Recognition of a Streptomyces I36 protein by a minibinder

The target is a Streptomyces protein of peptidase inhibitor family I36. The site considered here consists of a stretch of strand and the loops around it, and the binder is a 63-residue miniprotein. All structures and binding effects described are computed predictions, and none has been measured.

Target sequence: MTRTRPVKRLTTLLTALAVSLGTALATSTAAEAAPCRSGYFCVWTDANFEGMKIEHGGDDHWWEGDMSNEDSSWANHGISGPNVPDHVKIYDGRELIGDVTLCLAPGQEVGYDGGANDRGSSHTWSVGC

Starting binder: VSDKYKFKVESREGNTISVFIPDEDIGLSYTIPSPRPLSDEEAIEEFYKFMEKRPDLAKKFMQ

This is the structural model for those sequences.
């Protein structure tokens, strides 16, 4: 049973809380359209959350060759909390070596980043960047 | 089909197969390239062929 309905309506989660966010944005709304399991970090081989996706609940210090240096979009759906390691730092070398190509805050989704594209090779969860 | 890999097929939407390994907290989704919609059996078979061609990825998901 399928119907074409592009609903994205998650409720904007309105928002109430959002007020405090100062983002007018309302929860910005923005846009958490990336299909990524709650509590996980997701990485894709193509921009805009397309291609092969791997979902990580924990660290991965050795991305497999089909993703290492092939990552093109990213989403952090980690759950936020006080002193919780809810940020994801991605490194261009395996074993958390080299430069951090992106540090994603909880809820952050990046559909493309020219400086980070095709560079990631490991990641870890951290409290902050 | 299920004896070589430690994952379970979690869902399929169109030609996209999603698998998940609960004990490792890792999942994978892959869209099977096909000009036509595949049946469930066809999609699962093509997904396993995909994994067999990628030994590094398969090692993370095997036993």
């Amino acid at each position: 049973m399928t119907r074409t309905r592009p609903v994205k309506r998650l409720t904007t989660l309105l928002t109430a809380l959002a007020v405090s966010l100062g983002t007018a944005l309302a929860t910005s709304t923005a846009a958490e359209a990336a299909p990524c399991r709650s509590g996980y970090f997701c990485v894709w081989t193509d921009a805009n959350f397309e291609g092969m996706k791997i979902e990580h609940g924990g660290d991965d210090h050795w991305w497999e060759g089909d993703m290492s240096n092939e990552d093109s979009s990213w989403a952090n759906h980690g759950i936020s909390g006080p002193n919780v390691p809810d940020h994801v730092k991605i490194y261009d070398g395996r074993e958390l070596i080299g430069d951090v190509t992106l540090c994603l805050a909880p809820g952050q989704e990046v559909g493309y980043d020219g400086g980070a594209n095709d560079r990631g090779s490991s990641h870890t969860w951290s409290v902050g960047c | 089909v299920s004896d070589k890999y430690k994952f379970k097929v979690e869902s399929r939407e169109g030609n996209t197969i999603s698998v998940f390994i609960p004990d490792e907290d890792i999942g994978l989704s892959y869209t099977i390239p096909s000009p036509r919609p595949l049946s469930d059996e066809e999609a699962i078979e093509e997904f396993y062929k995909f994994m067999e061609k990628r030994p590094d990825l398969a090692k993370k998901f095997m036993q």

At the outset, the binder's third strand pairs with the target, with backbone hydrogen bonds from D25, G27 and S29 to target G57, E55 and K53. Binder E10 and F20 meet target R37, while binder R54 and K60 reach an acidic loop that includes target D60, E64 and D66.

In round 1, when I21->N, D25->E and S29->T are applied, contact with the target should strengthen. Binder position 21, on the second strand, has no lasting contact in either form. Binder E25 gives up a hydrogen bond to target Y40 but rests against Y40 and G57, and T29 holds target K53 as serine does. Threonine generally suits strands, although no single mutation can be credited. All three enter the running best.

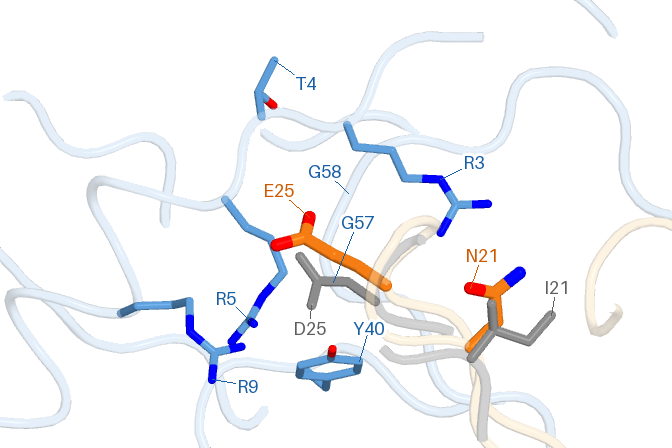
D25->E and I21->N near target Y40 and G57, with the old binder laid onto the new pose, old side chains gray, new ones orange and target residues blue. Only one of the repeated predictions is pictured each time, with dashes for its possible hydrogen bonds; the discussion ignores those that don't recur across predictions.

In round 2, predicted binding after I26->T is on par with that of the running best. This third-strand isoleucine lies against target I54 and H56, which the smaller, more polar threonine only grazes. That packing appears to be dispensable, but nothing is gained and I26 stays.

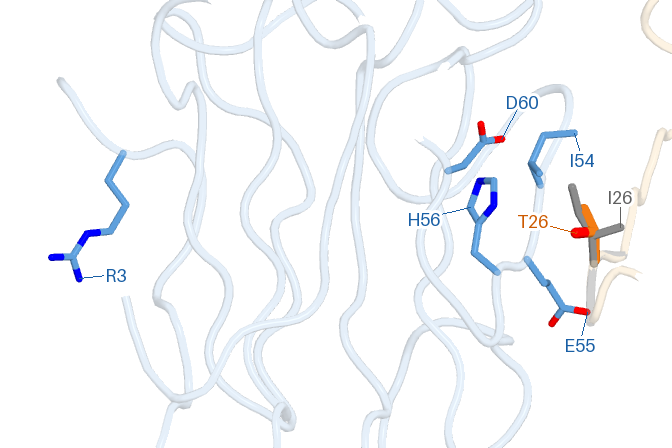
I26->T beside target I54, E55 and H56.

The E25->Q mutation of round 3 is predicted to spare affinity. Glutamine reproduces the packing against target Y40 and G57 and the backbone bond to G57, suggesting that a side chain of this length needs no charge here. The running best retains E25.

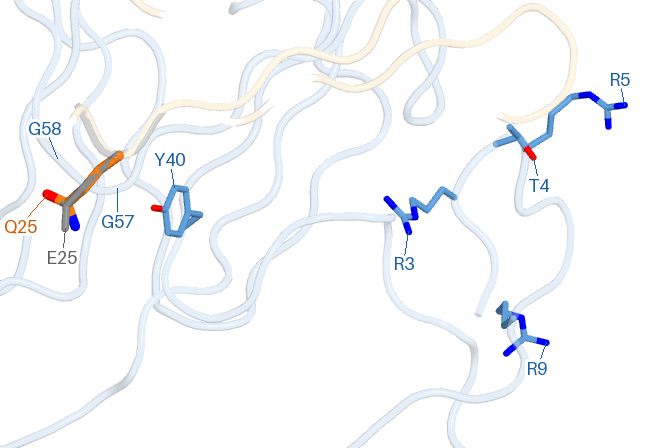
E25->Q with target Y40, G57 and G58.

If E24->T is made, as in round 4, binding is likely to be comparable. Neither residue at this binder loop position engages the target steadily. Contacts elsewhere rearrange with no evident net benefit, and the mutation is set aside.

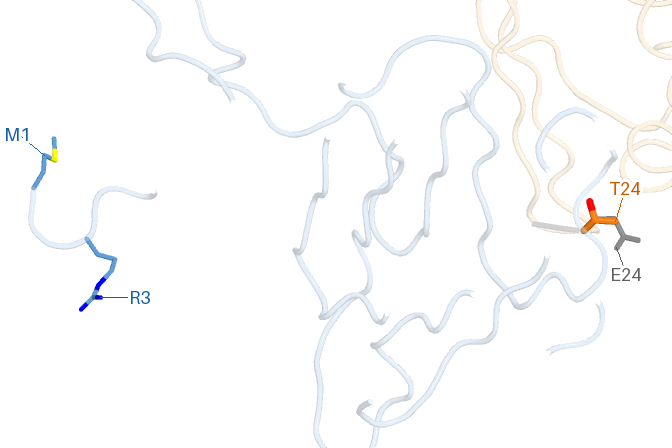
E24->T near target M1 and R3.

When T29->A is applied in round 5, the strength of binding should persist unchanged. Alanine keeps the backbone hydrogen bond to target K53 and still lies against it, so this strand position probably contributes mostly through its main chain. T29 remains.

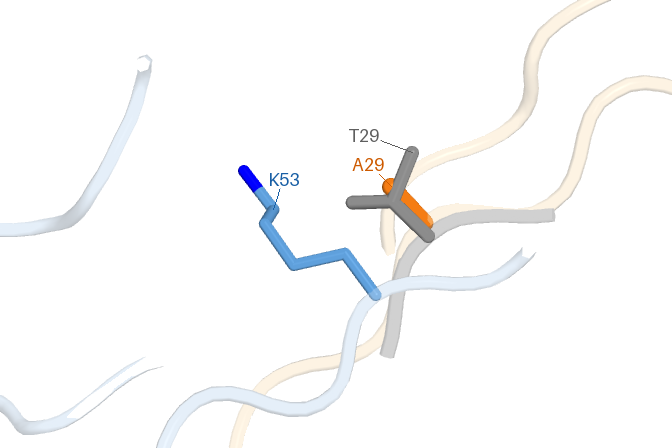
T29->A next to target K53.

In round 6, modelled binding after E10->D, G27->K and T29->W is far worse than that of the running best. The variant cannot be placed reliably, so its contacts are unknown. Shortening E10, on the binder's first strand, may strain its salt bridge to target R37, while lysine and tryptophan add bulk where the third strand pairs with target E55 and K53. Any of these could be responsible, and none is kept.

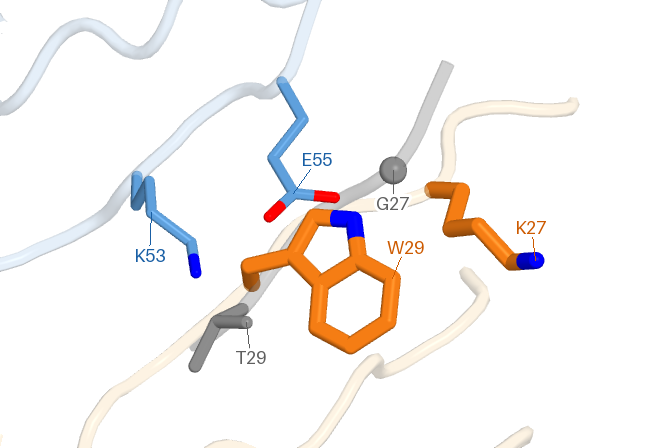
T29->W and G27->K with target K53 and E55.

The D56->H mutation of round 7 is expected to leave affinity much as it is. In the binder's second helix, aspartate and histidine alike only brush target E64, which may explain the indifference. D56 is retained.

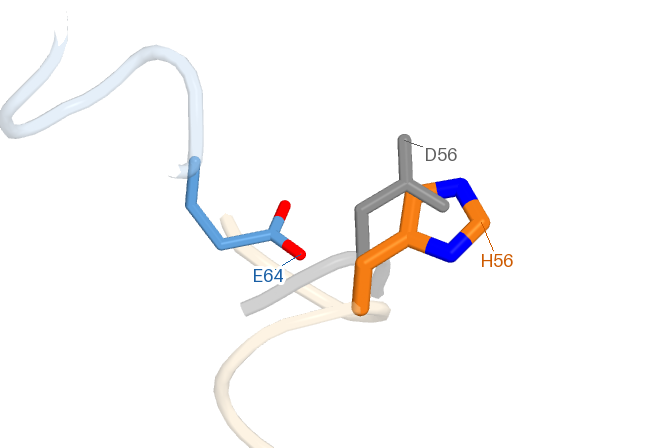
D56->H near target E64.

If K60->R is made, as in round 8, binding is likely to be better. This second-helix lysine forms salt bridges with target D60 and E64 and a hydrogen bond to the backbone of target W62. Arginine keeps the bridges and the packing against E64, loses the W62 bond, and is accompanied by a shift in pose. Its broad guanidinium group may span the carboxylates more comfortably, though the contacts alone do not explain the gain. R60 joins the running best.

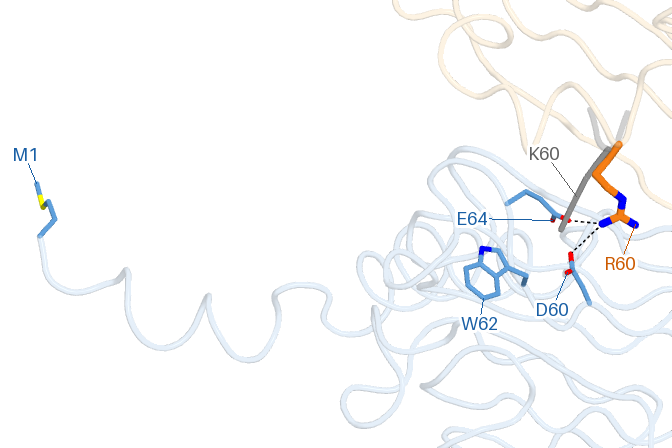
K60->R among target D60, W62 and E64.

When I26->V, R54->E and D56->H are applied in round 9, contact with the target should weaken. Binder R54, in a loop, lies against target G65 and D66 and forms a salt bridge with D66, whereas glutamate sets a like charge beside it. Binder V26 makes only glancing contact, binder H56 lacks the hydrogen bond that aspartate now makes to the target G65 backbone, and R60 loses its bridge to target E64. Since positions 26 and 56 tolerate change in earlier rounds, the charge reversal is the likeliest cause, though it is not isolated. The variant is dropped.

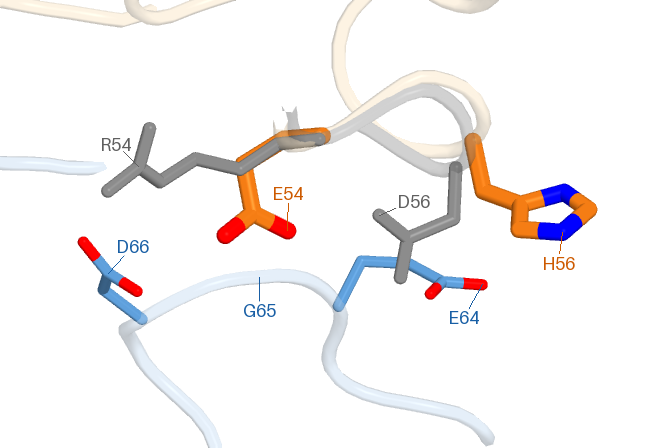
R54->E and D56->H beside target E64, G65 and D66.

In round 10, computed binding after K4->E matches that of the running best. This charge reversal falls in a binder loop with no stable target contact before or after, which probably accounts for its neutrality. K4 stays.

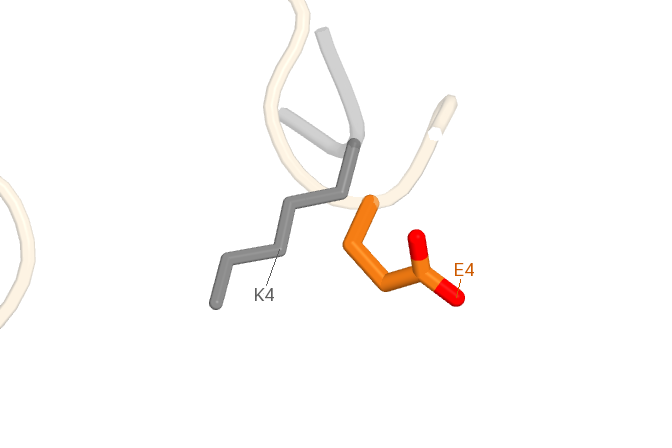
K4->E, with no target residue near enough to be drawn.

The E25->F, G27->N and L57->N mutations of round 11 are predicted to compromise affinity severely, and no dependable pose emerges. In the running best, positions 25 and 27 pair with the target backbone, and L57 of the second helix rests on target E64 and G65. Larger side chains may disturb the pairing, or a polar residue may fail to replace the leucine's packing. All three are discarded.

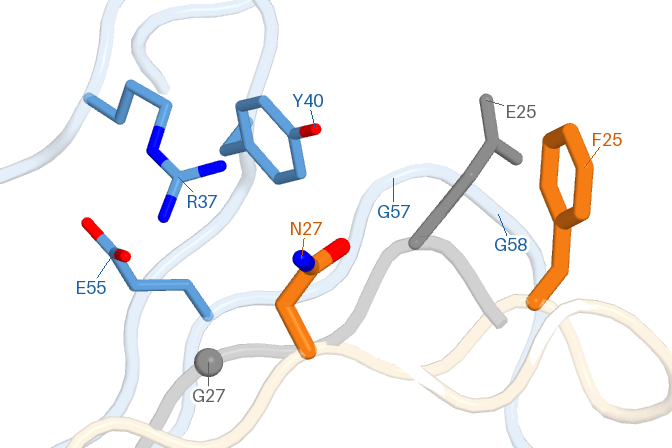
G27->N and E25->F with target R37, Y40, E55 and G57.

If E10->K, L28->T and R60->I are made, as in round 12, binding is likely to be far poorer. The position of the binder becomes uncertain, leaving only the old contacts as a guide. Lysine would face target R37 with a like charge, threonine offers target M52 less nonpolar surface than the third-strand leucine, and isoleucine cannot form salt bridges with target D60 and E64. The running best stands.

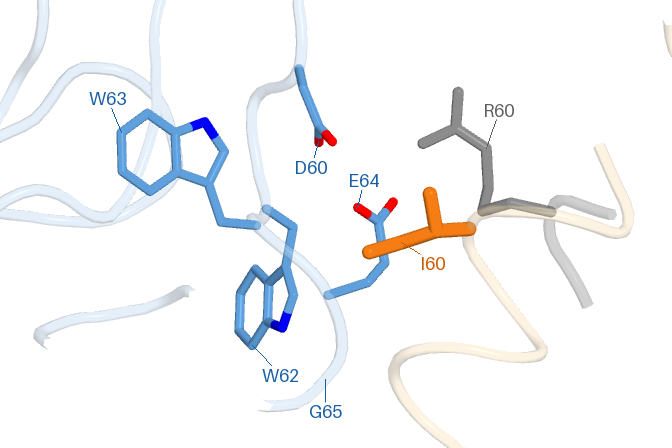
R60->I near target D60, W62 and E64, with the variant laid onto the earlier design's pose.

When M51->L is applied in round 13, binding should hold about steady. The exchange is conservative, and this position in the binder's first helix has no persistent contact with the target either way. It is not adopted in this round.

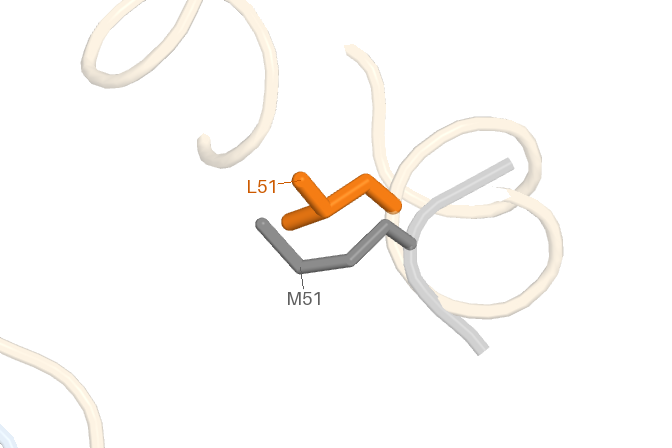
M51->L, with no target residue within drawing range.

In round 14, predicted binding after E25->N, L28->Y and L57->R is far worse than that of the running best. Yet new contacts appear: N25 hydrogen-bonds to target Y40, Y28 extends beyond target M52 to I54 and E64, and R57 bonds to the target W62 backbone and forms a salt bridge with E64. The pose shifts, however, and binder R54 no longer lies against target D66. The larger residues may gain their contacts by displacing the binder from a better fit, and the set is rejected.

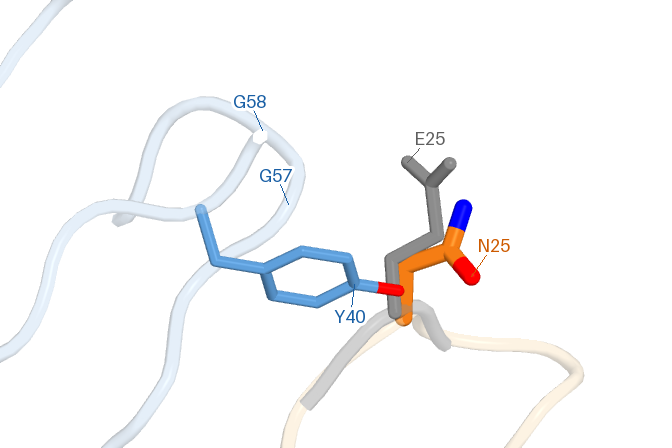
E25->N beside target Y40, G57 and G58.

The S2->P, E25->D and M51->L mutations of round 15 are predicted to boost affinity. Restoring aspartate recovers the hydrogen bond to target Y40 and preserves the backbone bond to G57. Binder positions 2, in a loop, and 51 remain without steady target contact, though they might affect the fold. The Y40 bond is a plausible contributor, but round 1 improves while losing it, so the credit cannot be assigned. All three are carried forward.

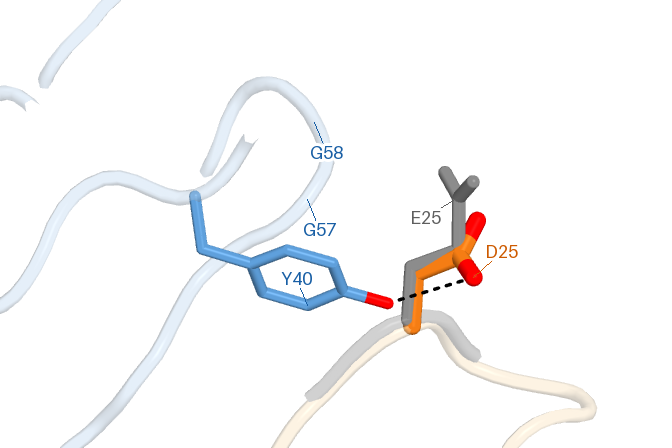
E25->D with target Y40, G57 and G58.

If F20->D, G27->K and F50->K are made, as in round 16, binding is likely to be much poorer. F20, on the binder's second strand, covers target R37 and Y40, and aspartate gives up that contact. K27 retains the backbone bond to target E55 but brings positive charge near R37, while K50, in the first helix, still meets target M52. The salt bridges of binder E10 and R54 also disappear. Disruption around target R37 probably explains part of the loss, and nothing is kept.

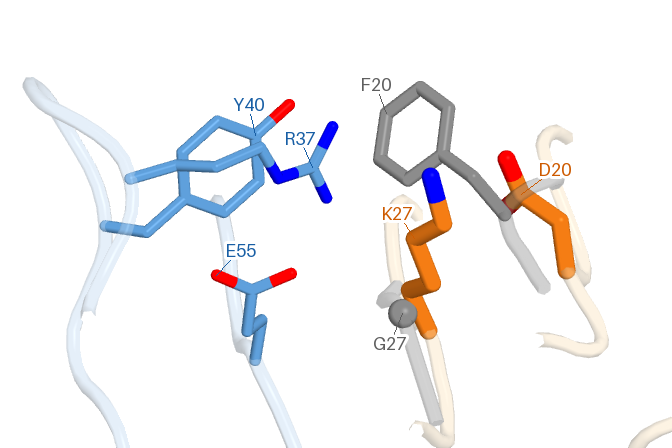
G27->K and F20->D near target R37, Y40 and E55.

When E10->N, F20->M and L57->P are applied in round 17, contact with the target should weaken greatly. No trustworthy arrangement of the complex results. The mutations remove the charge and the aromatic ring that meet target R37, and proline may distort the helix where leucine touches target E64. The running best is unchanged.

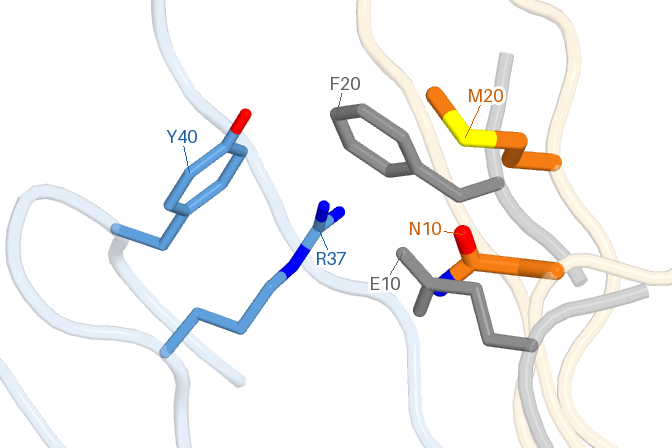
F20->M and E10->N with target R37 and Y40.

In round 18, expected binding after D25->L, G27->P and D56->N is far worse than that of the running best, and the pose is again unresolved. Proline has no amide hydrogen and could break the strand pairing at target E55, while a leucine side chain cannot hydrogen-bond to target Y40. The effect of N56, where aspartate contacts target E64 and G65, cannot be separated from these. The variant is not retained.

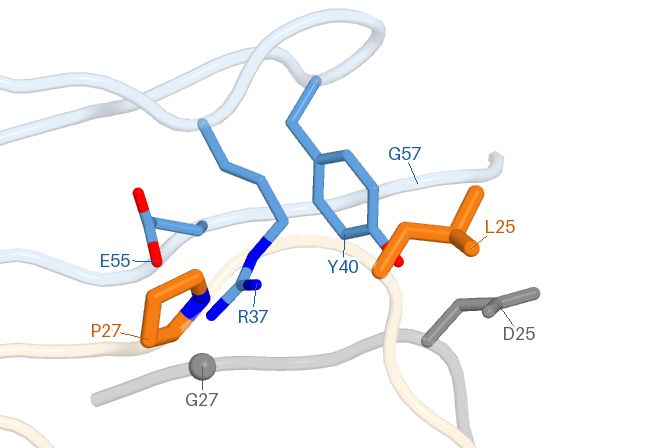
D25->L and G27->P near target R37, Y40, E55 and G57, with the variant laid onto the earlier design's pose.

The best design overall is that of round 15, which is predicted to bind far better than the start and has a confidently modelled interface. It carries S2->P, I21->N, S29->T, M51->L and K60->R, with position 25 returned to aspartate.

Final binder: VPDKYKFKVESREGNTISVFNPDEDIGLTYTIPSPRPLSDEEAIEEFYKFLEKRPDLAKRFMQ

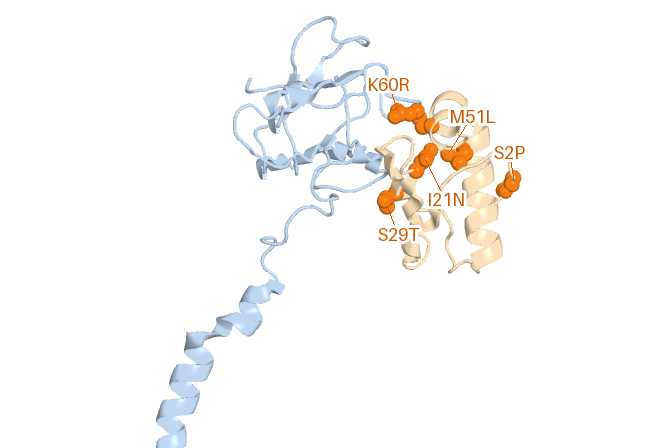
The whole final complex, with the target pale blue, the binder pale orange and side chains that differ from the start as orange spheres.

The predictions favor a binder strand whose positions 25, 27 and 29 pair with target G57, E55 and K53. Aspartate, glutamate or glutamine serves at 25, and a small residue such as threonine or alanine at 29. Glycine is the safest choice at 27, since every variant replacing it fares far worse, though always alongside other mutations. Around this strand, the favored designs place acidic E10 by target R37, aromatic F20 over target R37 and Y40, and nonpolar L28 and F50 against target M52.

At the target's acidic loop, the predictions favor positive charge at binder positions 54 and 60, with leucine at 57 between them. Arginine at 60 is the only gain traced to a single mutation. On the evidence of combined mutations, the features to avoid are like charges beside target R37 or D66, proline in the pairing strand or second helix, and added bulk along the paired strand, even when it brings new contacts.